Q: The target is a phosphotransferase system enzyme IIB component from Bacillaceae.

Target sequence: MKTIIVACSGALATSMVVASKVDRLLKDHKITATIVECRLTEIEEKRDQVDLIITTTNVYRSYGVPTLHGLPFLSGAGVSRVSDEILSYLT

Starting binder: SPLLPGSGITEEELERRIRELFRRSRSVEEFLRELERLIDRFGVPLAEYPEVFFQTIDEAAAEFAGRFSREELFRIFELLREILERRRQ

The predicted pose of the binder on its target:
């Protein structure tokens, strides 16, 4: 079972939207994974048990875990490409 | 700070104005209406710089906790996405 972090910089509002859309994607493809929402500042303490990080803002550091920018789920542009990339890490 | 390409505003000033609209708006509809007016007034390239909007609103929601409910914040982001889609066409 894989674990995904969805991380935002603020009130967990953008991470809520992105996590909802990622959950939909996984269900549509019959993939089981745990989705954990947190703030960017919380990633370091959680990353040892995480297979994929999706951020809702730009990050300029490495966490040592595959990291994707989830803006397409917010904006609606490029959703297909980011979705394919997520699926590639989970299958 | 340089102006956003093709616009009359810097990123820092755009962020400040979005935050103020978030603080003072009395409804989701008022916020999005005023946001579109801001975009039009300064020629903001929303389609090229959508992250500034989503990030600033998320940070404003933390700063002004309780200004909008969770349901209202979800609606703000969905309506903003619709604005983006219209302006890309």
């Amino acid at each position: 079972m894989k674990t995904i972090i969805v991380a935002c910089s603020g009130a967990l509002a953008t991470s809520m939207v992105v996590a909802s859309k990622v959950d939909r994607l996984l269900k549509d493809h019959k993939i089981t994974a745990t989705i954990v929402e947190c703030r960017l500042t919380e990633i370091e303490e959680k990353r040892d048990q995480v297979d994929l990080i999706i951020t809702t803002t730009n990050v300029y550091r490495s966490y040592g875990v595959p990291t994707l920018h989830g803006l397409p789920f917010l904006s609606g542009a490029g959703v297909s490409r980011v979705s394919d990339e997520i699926l590639s890490y989970l299958t | 700070s340089p102006l956003l390409p093709g616009s009359g505003i810097t990123e820092e000033e755009l962020e400040r104005r979005i935050r103020e609209l978030f603080r003072r708006s009395r409804s989701v509809e008022e916020f999005l209406r005023e946001l579109e007016r801001l975009i039009d007034r300064f020629g903001v390239p929303l389609a090229e710089y959508p992250e500034v909007f989503f990030q600033t609103i998320d940070e404003a929601a933390a700063e002004f906790a309780g200004r909008f409910s969770r349901e209202e914040l979800f609606r703000i982001f969905e309506l903003l996405r619709e604005i983006l889609e219209r302006r890309r066409q």

A: All structures and binding effects here are model predictions, not experimental findings.

Q: The first step is R70F+F77V. In binder helix 4, Arg70 touches target Met16, and Phe77 covers target Ala13, Thr14 and Val17. How does this variant compare with the start?

A: It is predicted to bind more weakly, so the start remains the current lead. Phe70 still meets Met16, but Val77 reaches only Val17. Valine may be too short to cover this target helix, though either substitution could be responsible.

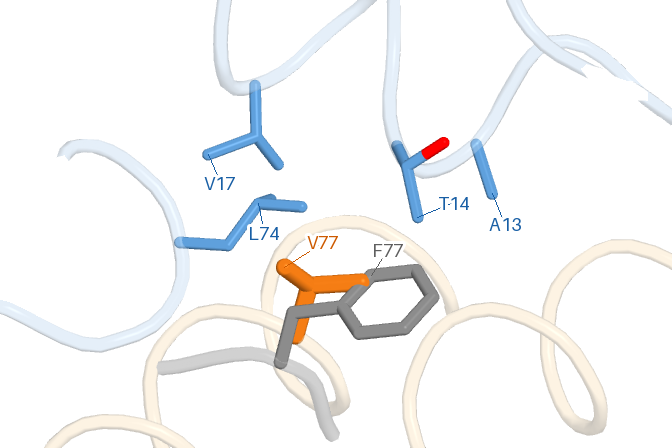
F77V beside target Ala13, Thr14 and Val17, with the old side chain gray, the new one orange and target residues blue. Each close-up shows one of several predicted models, with close polar atoms joined by dashes; a bond that most other predictions lack is treated as absent in the text.

Q: Gln55, in binder helix 3, touches and hydrogen-bonds to target Thr57. With Q55D, does the binder hold on any differently?

A: Yes, it is predicted to hold on better, and Asp55 is carried forward. The contacts stay the same, so they don't explain the gain. A shorter side chain may give up less freedom in making that bond.

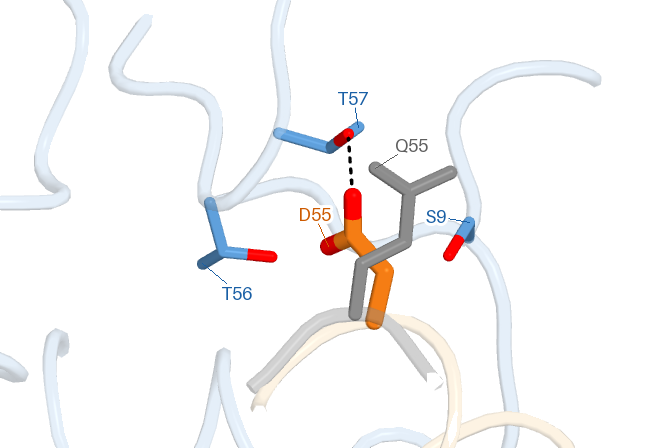
Q55D with target Ser9, Thr56 and Thr57.

Q: Binder Asp58 hydrogen-bonds to the backbone of target Gly10, Ala11, Ala13 and Thr14, while binder Glu78 forms a salt bridge with target Lys21. What does D58Q+E78Q do to the interaction?

A: It loosens it greatly in the model, and the current lead stays. Gln58 bonds to target Thr14 and Thr56 instead, and the salt bridge disappears. The backbone NH groups where a loop enters a helix often favor an anion, so neutralizing position 58 is a plausible cause, although both charges go together.

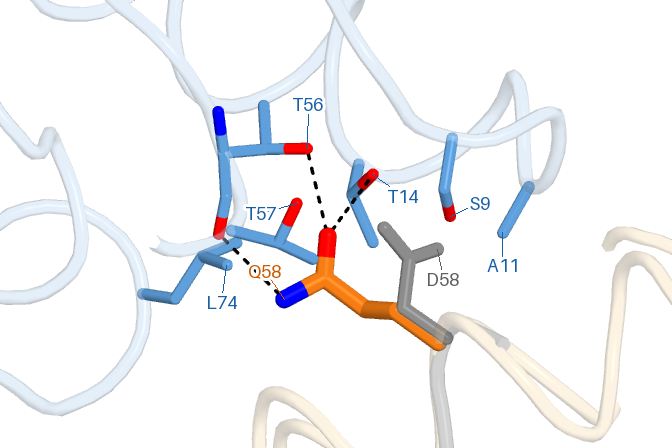
D58Q with target Ala11, Thr14, Thr56 and Thr57, the old binder laid onto the new pose.

Q: Binder Phe74 lies against target Met16 and Val17, next to Phe77 on its patch. After F74A+F77L, how well does the binder bind?

A: Probably better, by the prediction, and both substitutions are kept. Ala74 only grazes the target, while Leu77 retains Ala13, Thr14 and Val17. Shedding two bulky rings may let the helices settle together without uncovering that patch.

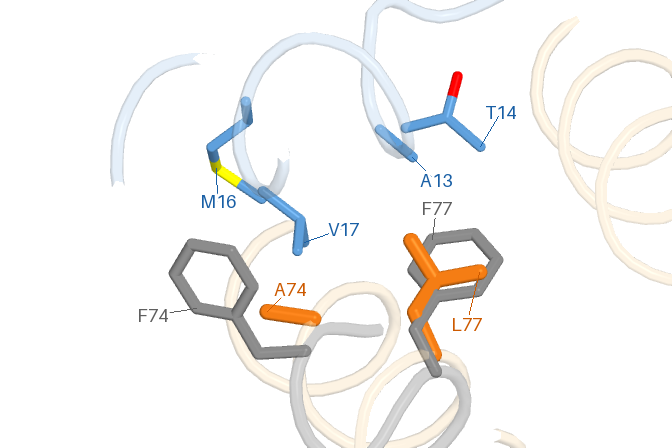
F74A+F77L with target Ala13, Thr14, Met16 and Val17.

Q: Binder Phe54 touches target Leu71, Leu74 and Ser75. Asp58 now touches target Cys8 and bonds to Gly10, Ala13 and Thr14. Would F54Y+D58E make a poorer binder?

A: No, a better one is predicted, and it becomes the current lead. Tyr54 adds a hydrogen bond to the target's Leu74 backbone. Glu58 bonds to the backbone from Ala11 through Thr14, and binder Arg70 gains a bond to the target's Leu12 backbone. The longer acid may fit the loop better, but the credit can't be divided here.

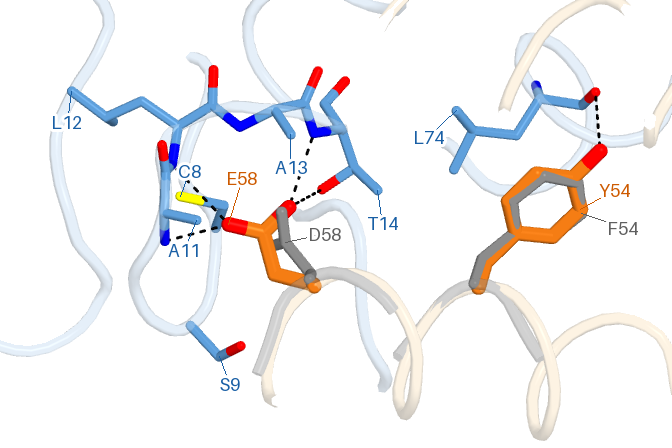
F54Y+D58E with target Cys8, Ala11 through Thr14, and Leu74.

Q: Next is Y54F+I76M+R81S+L84V. Besides Tyr54, this alters binder Ile76, which has no steady target contact; Arg81, which touches target Leu74 through Gly76 near Lys21; and Leu84, which touches target Ser75. How does the variant compare?

A: It is predicted to bind more tightly, and all four are carried forward. Phe54 keeps only target Leu74, Met76 makes no steady contact, and Val84 still meets Ser75. Ser81 bonds to the Leu74 backbone and removes a positive charge near Lys21. Less repulsion could help, but no substitution is isolated.

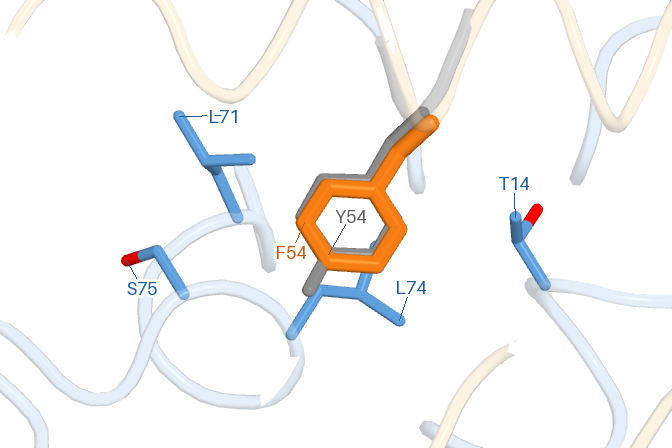
Y54F with target Leu71, Leu74 and Ser75.

Q: Binder Glu51 rests against target Leu71, and Phe54 against target Leu74. Does E51L+F54R change the binder's hold?

A: Yes, it is predicted to lose hold badly, and the current lead stays. The model finds no reliable placement, so there are no new contacts to read. Putting a charged arginine against a hydrophobic leucine is a likely liability.

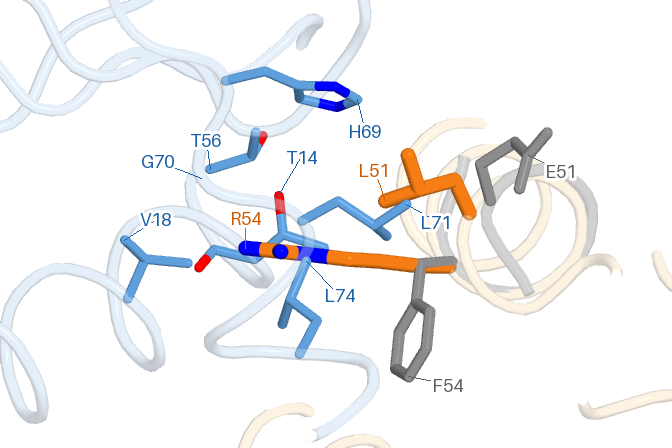
E51L+F54R near target Leu71 and Leu74, the variant laid onto the earlier design's pose.

Q: Binder Leu77 covers target Ala13, Thr14 and Val17. Binder Arg88 bonds to the target's Ser75 backbone and touches Ala77. What does L77T+R88F do?

A: It sharply loosens the modelled interaction, and neither is kept. Thr77 misses Ala13, while Phe88 touches Ala77 without the hydrogen bond. Binder Ala62 also leaves target Gly10 and Ala11. Like valine, threonine may be too short at 77, though the lost bond could matter too.

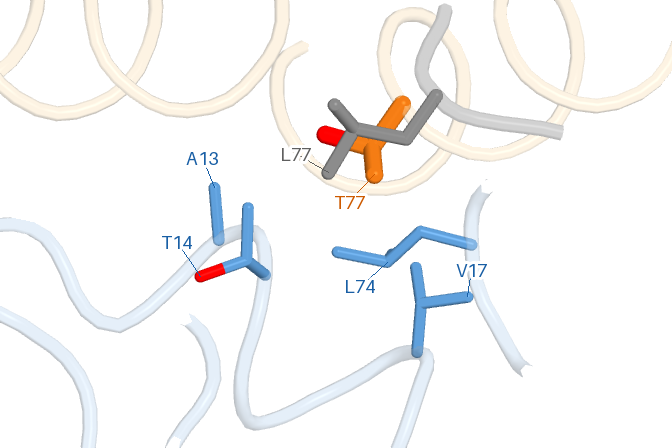
L77T with target Ala13, Thr14 and Val17.

Q: Binder Arg70 now bonds to the backbone of target Ala11 and Leu12, and touches Leu12 and Met16. After R70L+R88P, which also replaces the arginine at target Ser75, how well does it bind?

A: Probably far less well, as predicted, so the current lead stands. The binder's position becomes uncertain. Neither new side chain can donate a hydrogen bond, and proline may also disturb the end of helix 4.

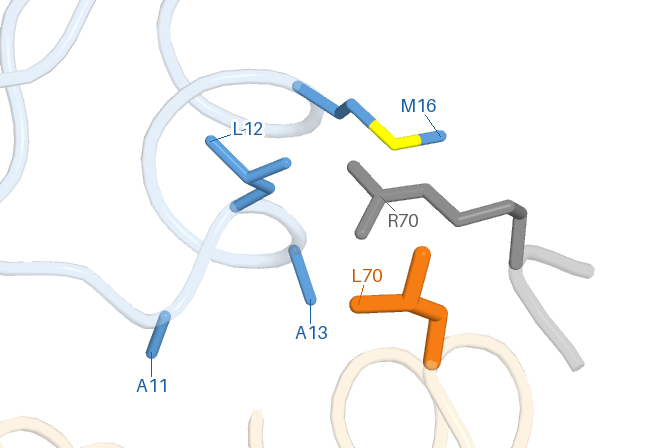
R70L with target Ala11, Leu12, Ala13 and Met16.

Q: Binder Phe54 touches target Leu74, and Val84 touches target Ser75. Suppose F54Y+V84Q were present. Would the binder be poorer?

A: Yes, far poorer in the prediction, and the pair is dropped. Tyr54 regains its earlier contacts and Gln84 still meets Ser75, but binder Arg70 loses target Ala11 and Leu12. Tyrosine appeared in an earlier improvement, so suspicion leans toward the polar Gln84 or the combination.

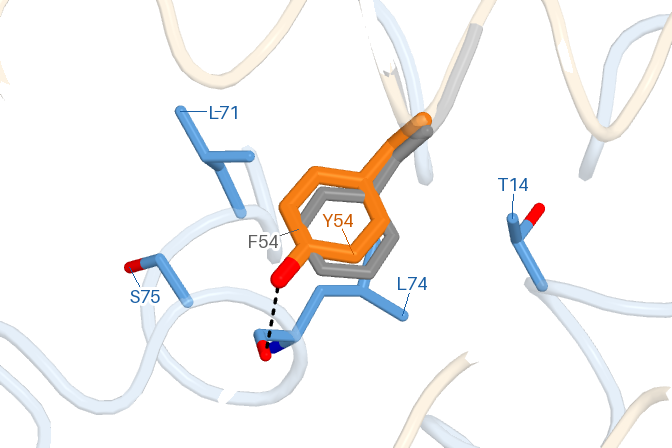
F54Y with target Leu71, Leu74 and Ser75.

Q: Binder Glu58 touches target Cys8 and bonds to the backbone from Ala11 through Thr14. How does E58D compare with the current lead?

A: It is predicted to bind far more weakly, so Glu58 stays. Asp58 keeps its bonds to Ala13 and Thr14 but misses Ala11 and Leu12, and binder Arg70 loses those two as well. This lone substitution preserves the charge, which suggests that glutamate's extra reach is what matters.

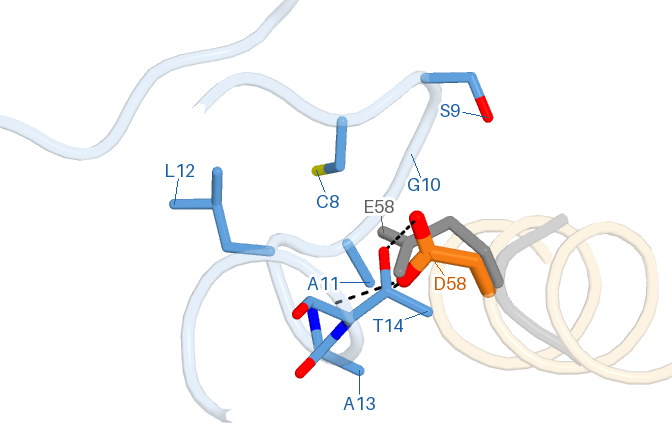
E58D with the target stretch from Cys8 to Thr14.

Q: If E51F+F54Q replaces the binder side chains touching target Leu71 and Leu74, is the hold any different?

A: Yes, it is expected to be far weaker, and the current lead is unchanged. No trustworthy binding arrangement emerges. As with arginine, a polar residue replaces the ring at 54, hinting that Leu74 needs a hydrophobic partner, but position 51 changes both times.

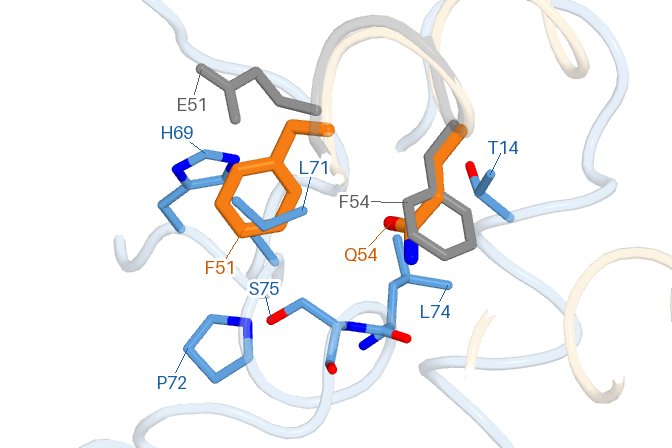
E51F+F54Q near target Leu71, Leu74 and Ser75, the variant laid onto the earlier design's pose.

Q: What does E51F+R88L do? Binder Glu51 touches target Leu71, and Arg88 holds target Ser75 and Ala77.

A: It loosens the predicted interaction, so neither is adopted. Phe51 spreads over target Thr57, Asn58, His69 and Leu71, while Leu88 merely brushes Ala77. The added contact may not repay the lost hydrogen bond. Since the binder still docks with Phe51, Gln54 looks the likelier cause of the previous collapse.

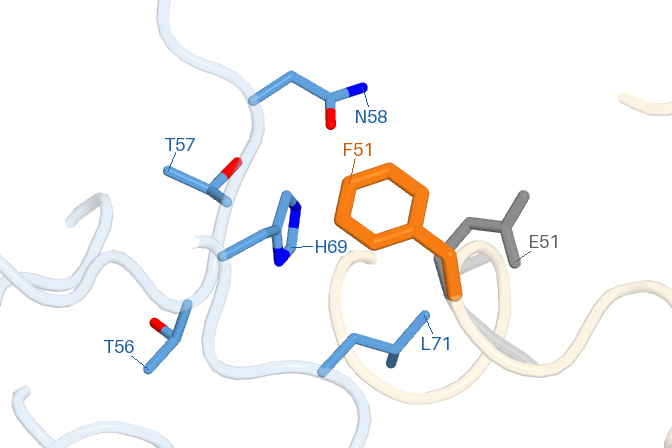
E51F with target Thr57, Asn58, His69 and Leu71.

Q: Binder Glu85 lies against target Gly76. After E85A, how well does it bind?

A: Probably about as well as before, according to the model, and the current lead keeps Glu85. Ala85 has no steady target contact, so this touch at the edge seems to contribute little.

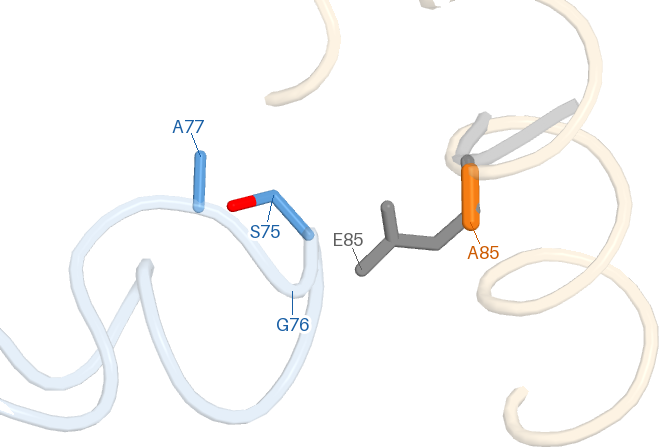
E85A with target Ser75, Gly76 and Ala77.

Q: Binder Asp55 bonds to target Thr57, and Val84 touches target Ser75. Would D55E+V84I make a poorer binder?

A: Yes, a poorer one is predicted, and it is set aside. Glu55 keeps the bond, but Ile84 scarcely reaches Ser75, and binder Arg70 loses its bond to target Ala11. Either longer side chain might nudge the binder out of position.

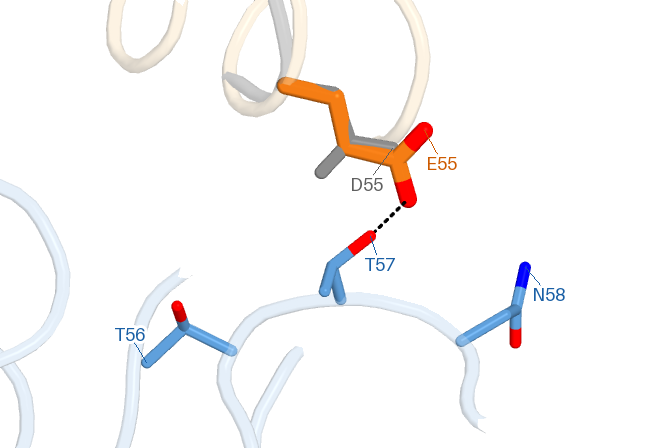
D55E with target Thr56, Thr57 and Asn58.

Q: D55Q alone also replaces the aspartate bonded to target Thr57. How does that variant compare?

A: It is predicted to bind more weakly, so Asp55 stays. Gln55 still bonds to Thr57, yet binder Arg70 loses target Ala11 and Leu12. With glutamate also appearing in a weaker variant, short length seems useful here, perhaps alongside charge.

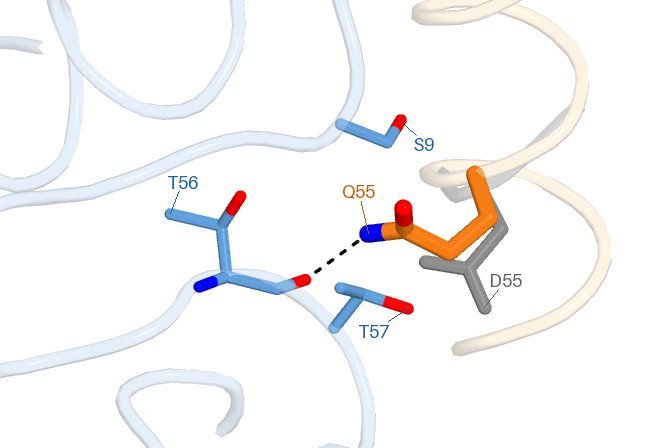
D55Q with target Ser9, Thr56 and Thr57.

Q: Which design is best overall?

A: The one from step six, predicted to bind far better than the start. It carries Q55D+D58E+F74A+I76M+F77L+R81S+L84V.

Final binder: SPLLPGSGITEEELERRIRELFRRSRSVEEFLRELERLIDRFGVPLAEYPEVFFDTIEEAAAEFAGRFSREELARMLELLSEIVERRRQ

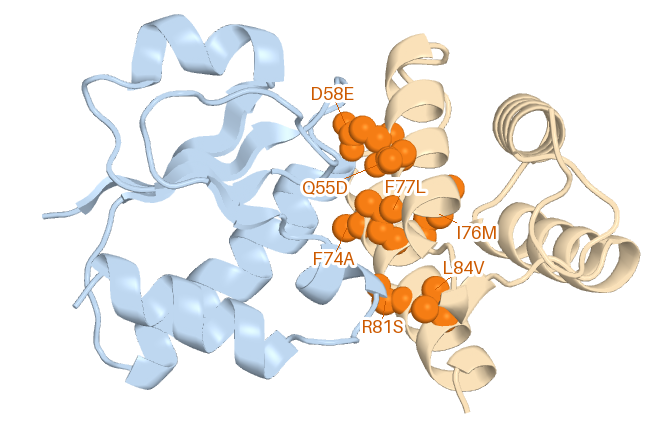
The final complex, with the target pale blue, the binder pale orange and side chains that differ from the start as orange spheres.

Q: What does this target want from a binder?

A: Most clearly, the predictions favor glutamate at binder position 58, reaching the target backbone from Ala11 through Thr14, and a short aspartate at 55 for target Thr57. Binder Arg70 and Arg88 add backbone hydrogen bonds on either side, and every variant replacing them fares worse, though always with another substitution present.

They also favor an aromatic ring at 54 against target Leu74, and leucine at 77 across target Ala13, Thr14 and Val17. Small residues at binder positions 74, 81 and 84 accompany predicted gains, while 85 seems to matter little.

They argue against shortening or neutralizing 58 and lengthening 55. More tentatively, they disfavor arginine or glutamine at 54, valine or threonine at 77, and a positive charge near target Lys21.